Binder variants against a cyclic diguanosine monophosphate-binding protein

Target, a cyclic diguanosine monophosphate-binding protein from Cellvibrionaceae: MSGHERRRFTRIPFDLDTQLSQGGNQWRAELRDISLNGALVAGLDAAQLDSASPIQLAVTLSDQAVITMQTTLAHHSDSELGLACQSMDLNSMQHLRRMLELNLGDPSAAERELRELLTAE

Starting design, a 92-residue minibinder: HPNLAVLKEVKAQEKEFKKQIQAIYDDFLVKVKTQDKKAEKKEFKKKMLKLLNEVMAYMDEKAKLVGPEGVRPYIANLIDMMLLATLTVNSV

Here is the predicted structure of the unmutated complex.
Amino acid sequence: MSGHERRRFTRIPFDLDTQLSQGGNQWRAELRDISLNGALVAGLDAAQLDSASPIQLAVTLSDQAVITMQTTLAHHSDSELGLACQSMDLNSMQHLRRMLELNLGDPSAAERELRELLTAE
Amino acid sequence: HPNLAVLKEVKAQEKEFKKQIQAIYDDFLVKVKTQDKKAEKKEFKKKMLKLLNEVMAYMDEKAKLVGPEGVRPYIANLIDMMLLATLTVNSV
């Protein structure tokens, strides 16, 4: 079995407005790391959450760019919560990709790759 | 001066194409919960390929008015979104 490929994480900008929500409750949190697979947040005790229910993560990049991720609590410590991504809309994925400086390359090559993916069985 | 009216139209149409990409993706996510994954992936790919062809036909026509470089950023954004959606669907 081949090893997995991990996407590289770029250092995230300091002080992004980050909120968790669950069942009508909202909490402010400190974003420590984020990827397409999940996030690490601090400033919130795991005991304040229902660990059996989904947690919505919202990270505001600007007035017009918000990353919204549906997550579950995957692990926690006294200082951090590890949130596993369950789903994320395409606009949020695109915002996150741009923030992480992921590059899909030349548009012509990307179109050819997309057509191959869409026609493969 | 590029044709600013055409570029404003292209920008508005890009937003509409993004809504359609999102709708195809959301429909897949709903249906795959209760239906055959292989069949739903095939239907997703069919719809997305049709939309890709519509996007490229539209942008080819507008490129005649504003040049290929005038539409290239919009093409790149839409293809990027379609790639992310398709890679995510393939992983389901």
């Amino acid at each position: 079995m081949s090893g997995h490929e991990r996407r590289r994480f770029t250092r995230i900008p300091f002080d992004l407005d980050t909120q968790l929500s669950q069942g009508g409750n909202q909490w402010r949190a400190e974003l420590r790391d984020i990827s397409l697979n999940g996030a690490l947040v601090a400033g919130l005790d795991a005991a304040q959450l229902d660990s059996a229910s989904p947690i919505q993560l919202a990270v505001t990049l600007s007035d017009q760019a918000v990353i919204t991720m549906q997550t579950t609590l995957a692990h926690h410590s006294d200082s951090e919560l590890g949130l596993a991504c369950q789903s994320m809309d395409l606009n949020s994925m695109q915002h996150l990709r741009r923030m992480l400086e992921l590059n899909l390359g030349d548009p012509s090559a990307a179109e050819r790759e997309l057509r191959e993916l869409l026609t493969a069985e | 001066h590029p044709n600013l009216a055409v570029l404003k139209e292209v920008k508005a149409q890009e937003k509409e194409f993004k809504k359609q990409i999102q709708a195809i993706y959301d429909d897949f996510l709903v249906k795959v919960k209760t239906q055959d994954k292989k069949a739903e992936k095939k239907e997703f790919k069919k719809k997305m390929l049709k939309l890709l062809n519509e996007v490229m036909a539209y942008m080819d026509e507008k490129a005649k008015l504003v040049g290929p470089e005038g539409v290239r950023p919009y093409i790149a954004n839409l293809i990027d979104m379609m790639l992310l959606a398709t890679l995510t669907v393939n992983s389901v």

The site is mainly helical. The binder's third helix lies across target L90, M93, L114 and L117, with binder D80 forming a salt bridge to target R97. Its second helix meets target E111, L114, R115 and L118, and its first reaches target L90. All structures and binding effects here come from computation, not measurement. Each variant is made from, and compared with, the incumbent, the best design so far.

1. With Y25D and M48F, predicted affinity is essentially unchanged. In the first helix, Y25 rests against target L90, whereas the short, charged aspartate finds no lasting partner. In the second, F48 covers target L118 as methionine does. The binder shifts and loses a few polar contacts, so the tyrosine appears dispensable. The starting design remains the incumbent.

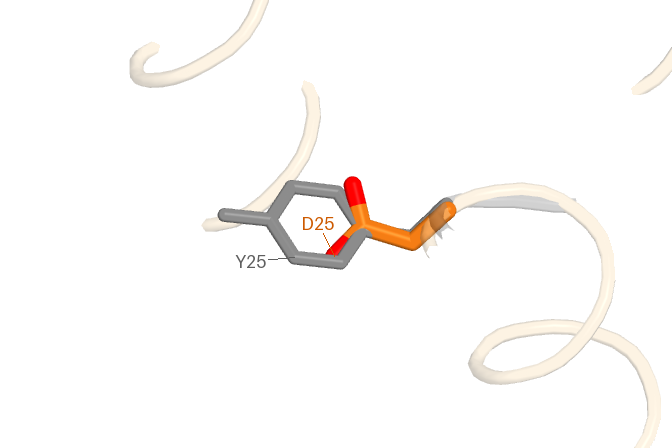
Close-up of Y25D, with the old side chain gray and the new one orange; target residues, blue in these close-ups, are too distant to appear here. Dashes in these pictures mark polar contacts in a single prediction; the text goes by what most predictions agree on, which may be fewer bonds.

2. T86V scores level with the incumbent and is not kept. Valine has threonine's branched shape without the hydroxyl, and this third-helix position still touches target L117 and L118. The binder moves, gaining nonpolar contacts with target L36 and L114 while losing Y25's contact with target L90 and a hydrogen bond from binder K45. The hydroxyl seems unnecessary.

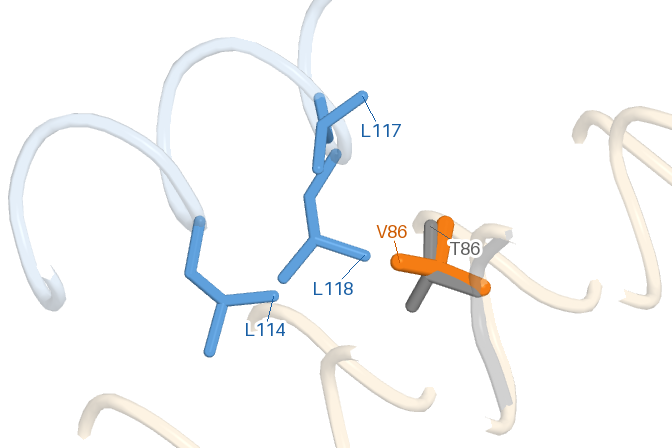
Close-up of T86V with target L114, L117 and L118.

3. The third-helix pair R72K and L84V makes no appreciable difference to the prediction. K72 stays against target P107 but lacks the arginine's salt bridge to target D106. V84, though smaller than leucine, still reaches target M93 and R97. The incumbent stays.

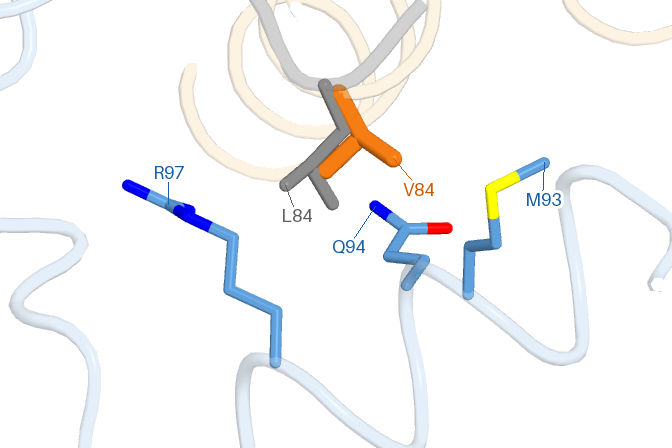
Close-up of L84V with target M93, Q94 and R97.

4. N77F leaves predicted affinity where it was. The third-helix asparagine hydrogen-bonds to target R98, which phenylalanine cannot do. The ring instead leans on target Q94, and the binder's backbone hydrogen bond to that residue survives. One contact may offset the other, and the replacement is dropped.

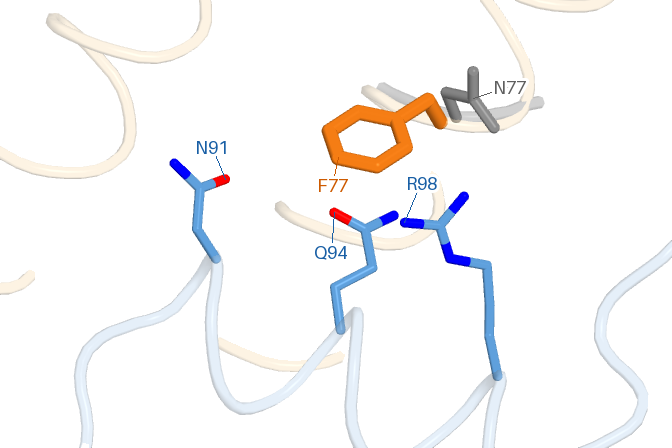
Close-up of N77F with target N91, Q94 and R98.

5. Y25W, L83W and A85L together score below the incumbent. In the starting design, binder Y25 and A85 touch target L90, and binder L83 touches target E113 and L114. The variant cannot be placed reliably, so its contacts are unknown. Three larger side chains might crowd the interface, but none can be singled out.

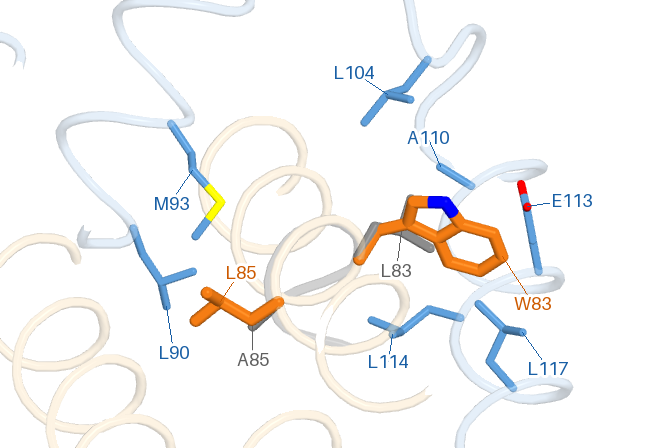
Overlay of L83W and A85L with target L90, M93, E113, L114 and L117.

6. N77H neither gains nor loses in the prediction. Both hydrogen bonds from position 77, to target Q94 and R98, disappear as the binder repositions, and histidine makes no consistent contact. Taken with variant 4, this suggests that the position contributes little. The starting design is still the incumbent.

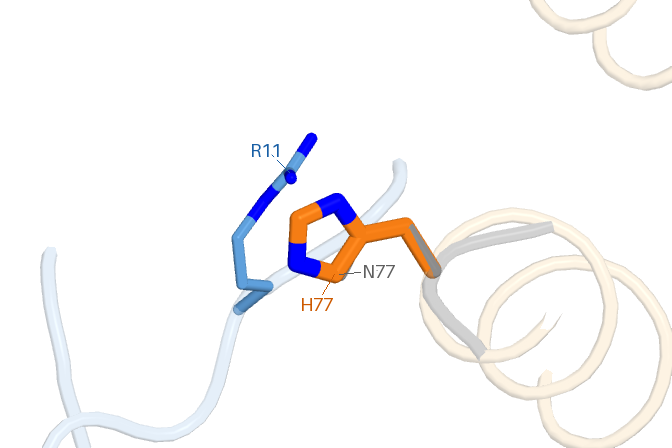
Close-up of N77H with target R11.

7. Combining L83W and A85M is predicted to stabilize the complex, and this variant becomes the incumbent. The large indole of W83 keeps leucine's contacts with target E113 and L114 and adds target L36, N37, M93 and L117. M85 loses alanine's contact with target L90. The binder settles differently, bringing I79 onto target L114 and L84 onto target M88. Broader nonpolar burial could explain the gain, but neither replacement is isolated, and W83 is also present in variant 5.

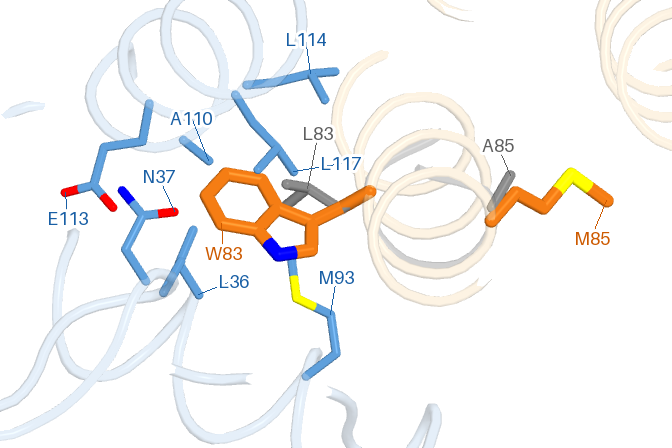
Close-up of L83W and A85M with target L36, N37, M93, E113, L114 and L117.

8. With K45I, D80N and T86I, predicted affinity decreases sharply, and no dependable binding arrangement emerges. In the incumbent, K45 of the second helix hydrogen-bonds to the backbone of target A120, D80 pairs with target R97, and T86 touches target L117 and L118. The replacements remove a hydrogen-bond donor, cancel a negative charge and add bulk, respectively. Any of these could matter.

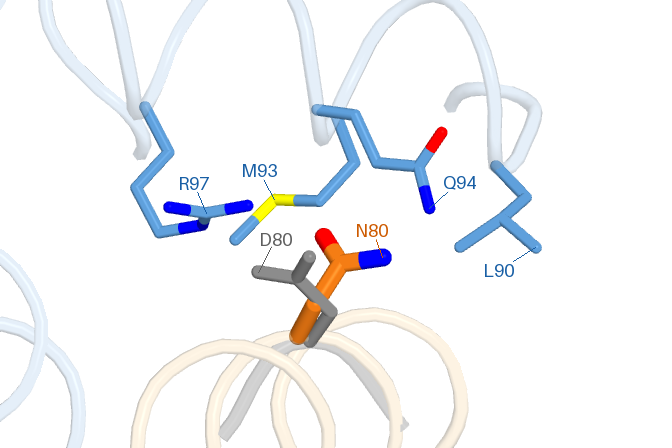
Overlay of D80N with target L90, M93, Q94 and R97.

9. The combination of A76N, L84V and L87I comes out far ahead in the prediction and is the new incumbent. All three lie in the third helix. N76 reaches target R97, which alanine only grazes. V84 keeps target L90 and M93 but releases M88. I87 turns leucine's glancing contacts into firmer ones with target C85 and L117, and binder S91 gains a hydrogen bond to the backbone of target Q86. The helix plausibly seats better along its length, though the credit belongs to the set.

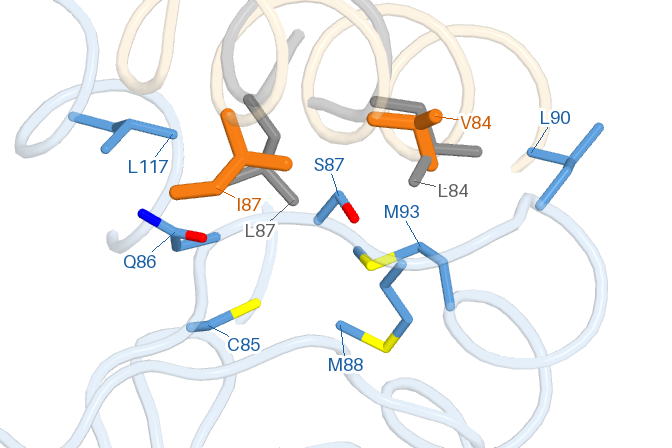
Close-up of L84V and L87I with target C85, Q86, M88, L90, M93 and L117.

10. N53Y with D80S scores far below the incumbent. In the incumbent, each position engages a target arginine: N53 in the second helix hydrogen-bonds to R115, and D80 forms the salt bridge to R97. Tyrosine is much bulkier than asparagine, and serine is short and uncharged. The modelled placement is too uncertain to read, but this is another large drop that involves removing the acid at 80.

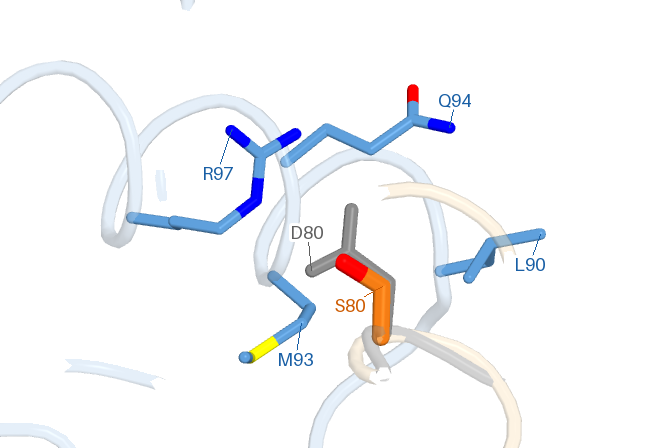
Overlay of D80S with target L90, M93, Q94 and R97.

11. M56D, V84E and N90W are predicted to destabilize the complex strongly. D56 trades methionine's contact with target E111 for a position near that same negative charge, although it also pairs with target R115. E84 leaves the nonpolar surface of target L90 and M93 to pair with target R97. W90 touches target M93, whereas asparagine only skims target L117. The binder is displaced, D80 and W83 lose target M93, and D80 approaches target E101. The new salt bridges apparently cannot repay the lost packing and added repulsion.

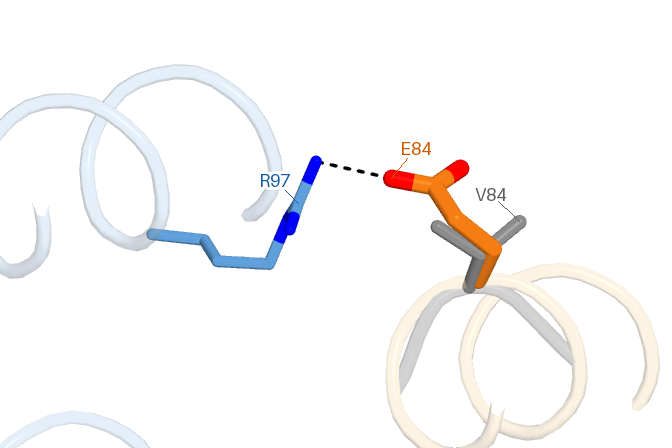
Close-up of V84E with target R97.

12. For K45E, D80W and W83M, predicted affinity falls steeply, and the binder has no trustworthy position. The charge is reversed where K45 meets the backbone of target A120, a bulky neutral ring replaces the partner of target R97, and a slimmer side chain replaces the one touching target L36, M93, L114 and L117. The effects cannot be separated, but the acid at 80 is again missing.

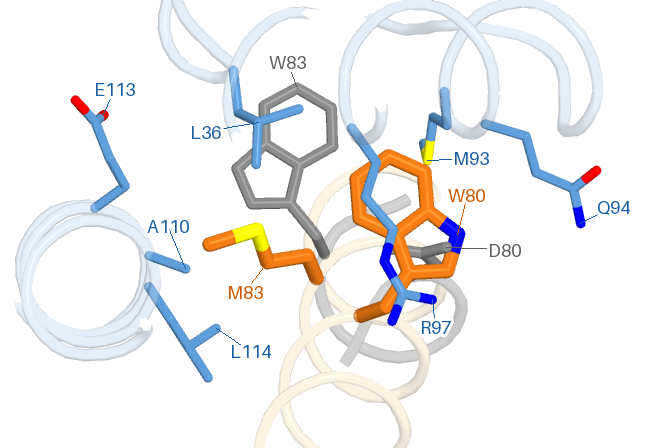
Close-up of W83M and D80W with target L36, M93, R97 and L114.

13. D80N alone comes out far behind in the prediction. Asparagine is nearly the size of aspartate but has no charge. The salt bridge to target R97 vanishes along with the contacts to target M93 and Q94, and in the relocated binder N80 merely brushes target M99 and N103. Binder V84 and I87 lose contacts too. The charge pair therefore appears to anchor the third helix, and its loss could be enough to explain variants 8, 10 and 12.

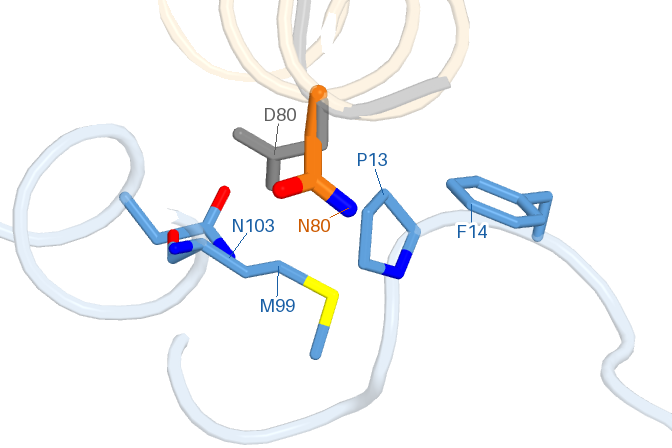
Close-up of D80N with target P13, F14, M99 and N103.

14. N76A, W83L and V84L, which restore three starting residues, score below the incumbent. A76 scarcely reaches target R97. L83 keeps target L36, M93 and L114 but not L117, while L84 adds target M88 to its contacts. Binder I87 exchanges target L117 for L36. Looser contact at target R97 or L117 might be responsible, but this variant alone cannot distinguish them.

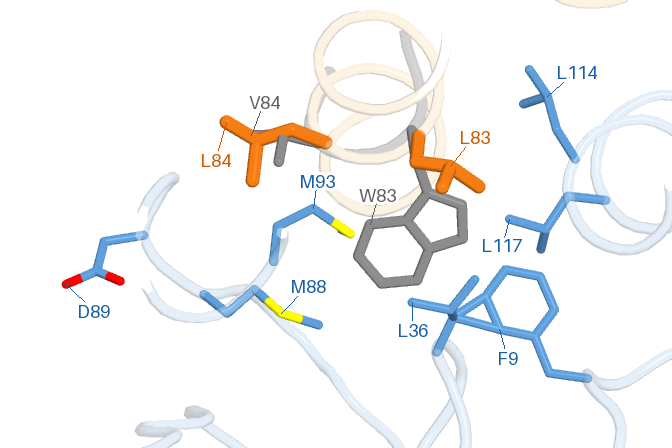
Close-up of W83L and V84L with target L36, M88, M93, L114 and L117.

15. With N53D, I79Y and M82L, predicted affinity decreases. D53 turns the hydrogen bond to target R115 into a salt bridge. In the third helix, Y79 hydrogen-bonds to target E111 and keeps target L114 but loses isoleucine's contact with target A110. L82 touches target L114 as methionine does. These contacts look reasonable and do not explain the loss. The incumbent stays.

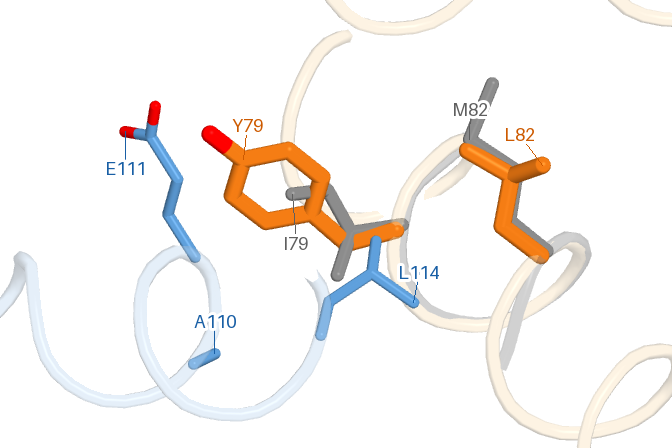
Close-up of I79Y and M82L with target A110, E111 and L114.

16. W83L by itself scores above the incumbent and takes its place. Leucine retains target L36, M93 and L114, while both it and binder I87 lose target L117. The contacts do not account for the gain, though the smaller side chain may fit more easily in this background. Tryptophan is thus not needed here, and the drop in variant 14 points to N76A, V84L or both.

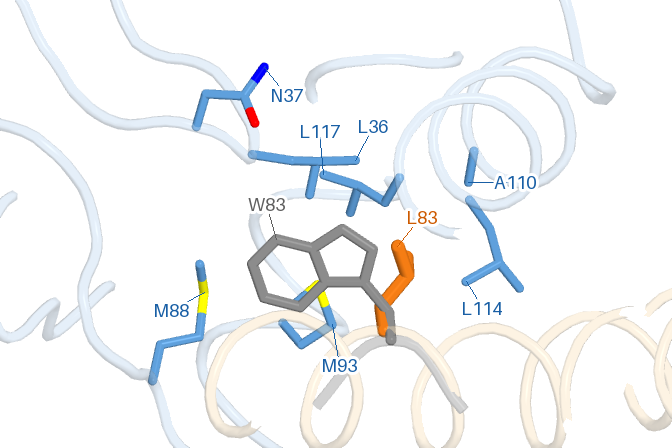
Close-up of W83L with target L36, M93, L114 and L117.

17. M56K, R72K and N90K together tie with the incumbent in the prediction and are not carried forward. K56 keeps methionine's contact with target E111 and adds a salt bridge. K72 stays against target P107 and hydrogen-bonds to its backbone. K90, in place of an asparagine with little contact, hydrogen-bonds to target N37. Such polar bonds may give little net gain because water competes for the same groups.

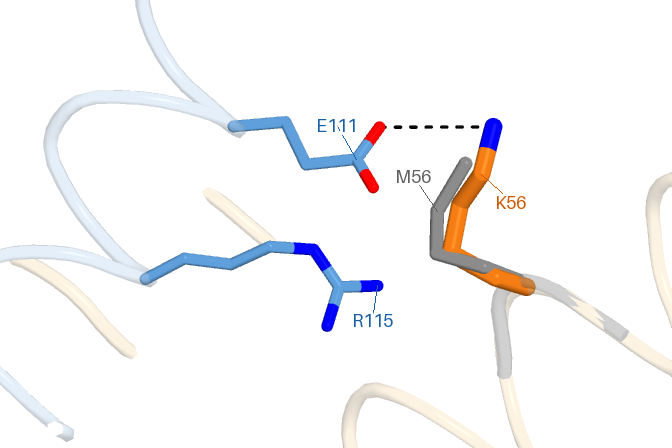
Close-up of M56K with target E111 and R115.

18. D80E with M81F produces no clear change in predicted affinity, so the incumbent stands. Glutamate preserves the salt bridge to target R97 and the contact with target M93, and also reaches target Q94. F81, like methionine, only brushes target L90. Set beside D80N, this suggests that charge matters more than exact length at position 80.

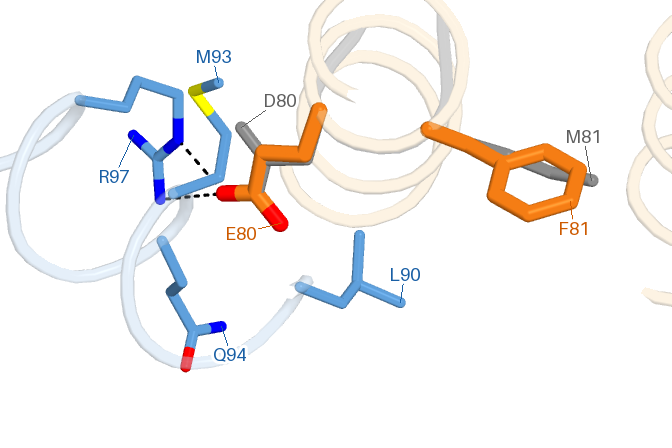
Close-up of D80E and M81F with target L90, M93, Q94 and R97.

The best design overall is variant 16. It carries A76N, L84V, A85M and L87I, with position 83 back at leucine. It scores far above the starting design, and its interface is modelled with confidence.

Final sequence: HPNLAVLKEVKAQEKEFKKQIQAIYDDFLVKVKTQDKKAEKKEFKKKMLKLLNEVMAYMDEKAKLVGPEGVRPYINNLIDMMLVMTITVNSV

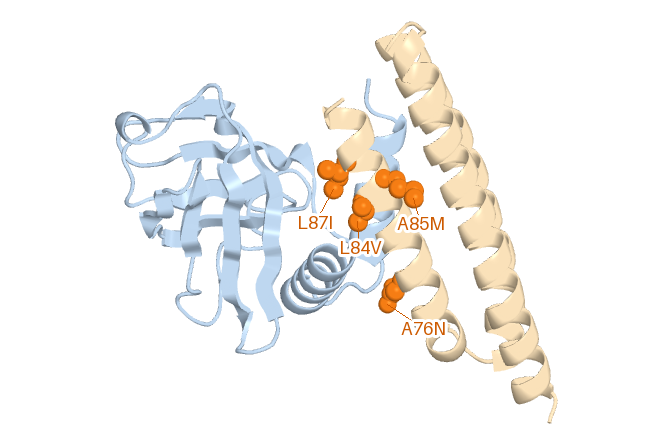
The whole final complex, with the target pale blue, the binder pale orange and side chains that differ from the start shown as orange spheres.

The predictions favor, above all, an acid at binder position 80 facing target R97. Aspartate serves, glutamate appears to do as well, and every variant with a neutral residue there falls far behind in the prediction.

Around that pair, they favor nonpolar side chains on the third helix: I79 against target A110, E111 and L114, M82 against L114, L83 against L36, M93 and L114, and V84 against L90 and M93. Leucine is preferred to tryptophan at 83 in the final background. N76, V84 and I87 are best kept together, since their benefit appears as a set. M85 is carried along without evidence of a contribution of its own. Position 86, against target L117 and L118, accepts threonine or valine.

On the second helix, binder M48, L49 and L52 cover target L118 and L114, while K45 and N53 hydrogen-bond to the target A120 backbone and R115. These residues persist in the best design, but none is tested alone. Binder positions 25, 72 and 77 look tolerant in the backgrounds tried.

The main thing to avoid is removing the charge at 80. Acids at 56, beside target E111, and at 84, on the nonpolar patch, are also suspect, although they are tested only in combination. Extra bulk, hydrogen bonds and salt bridges do not reliably raise predicted affinity.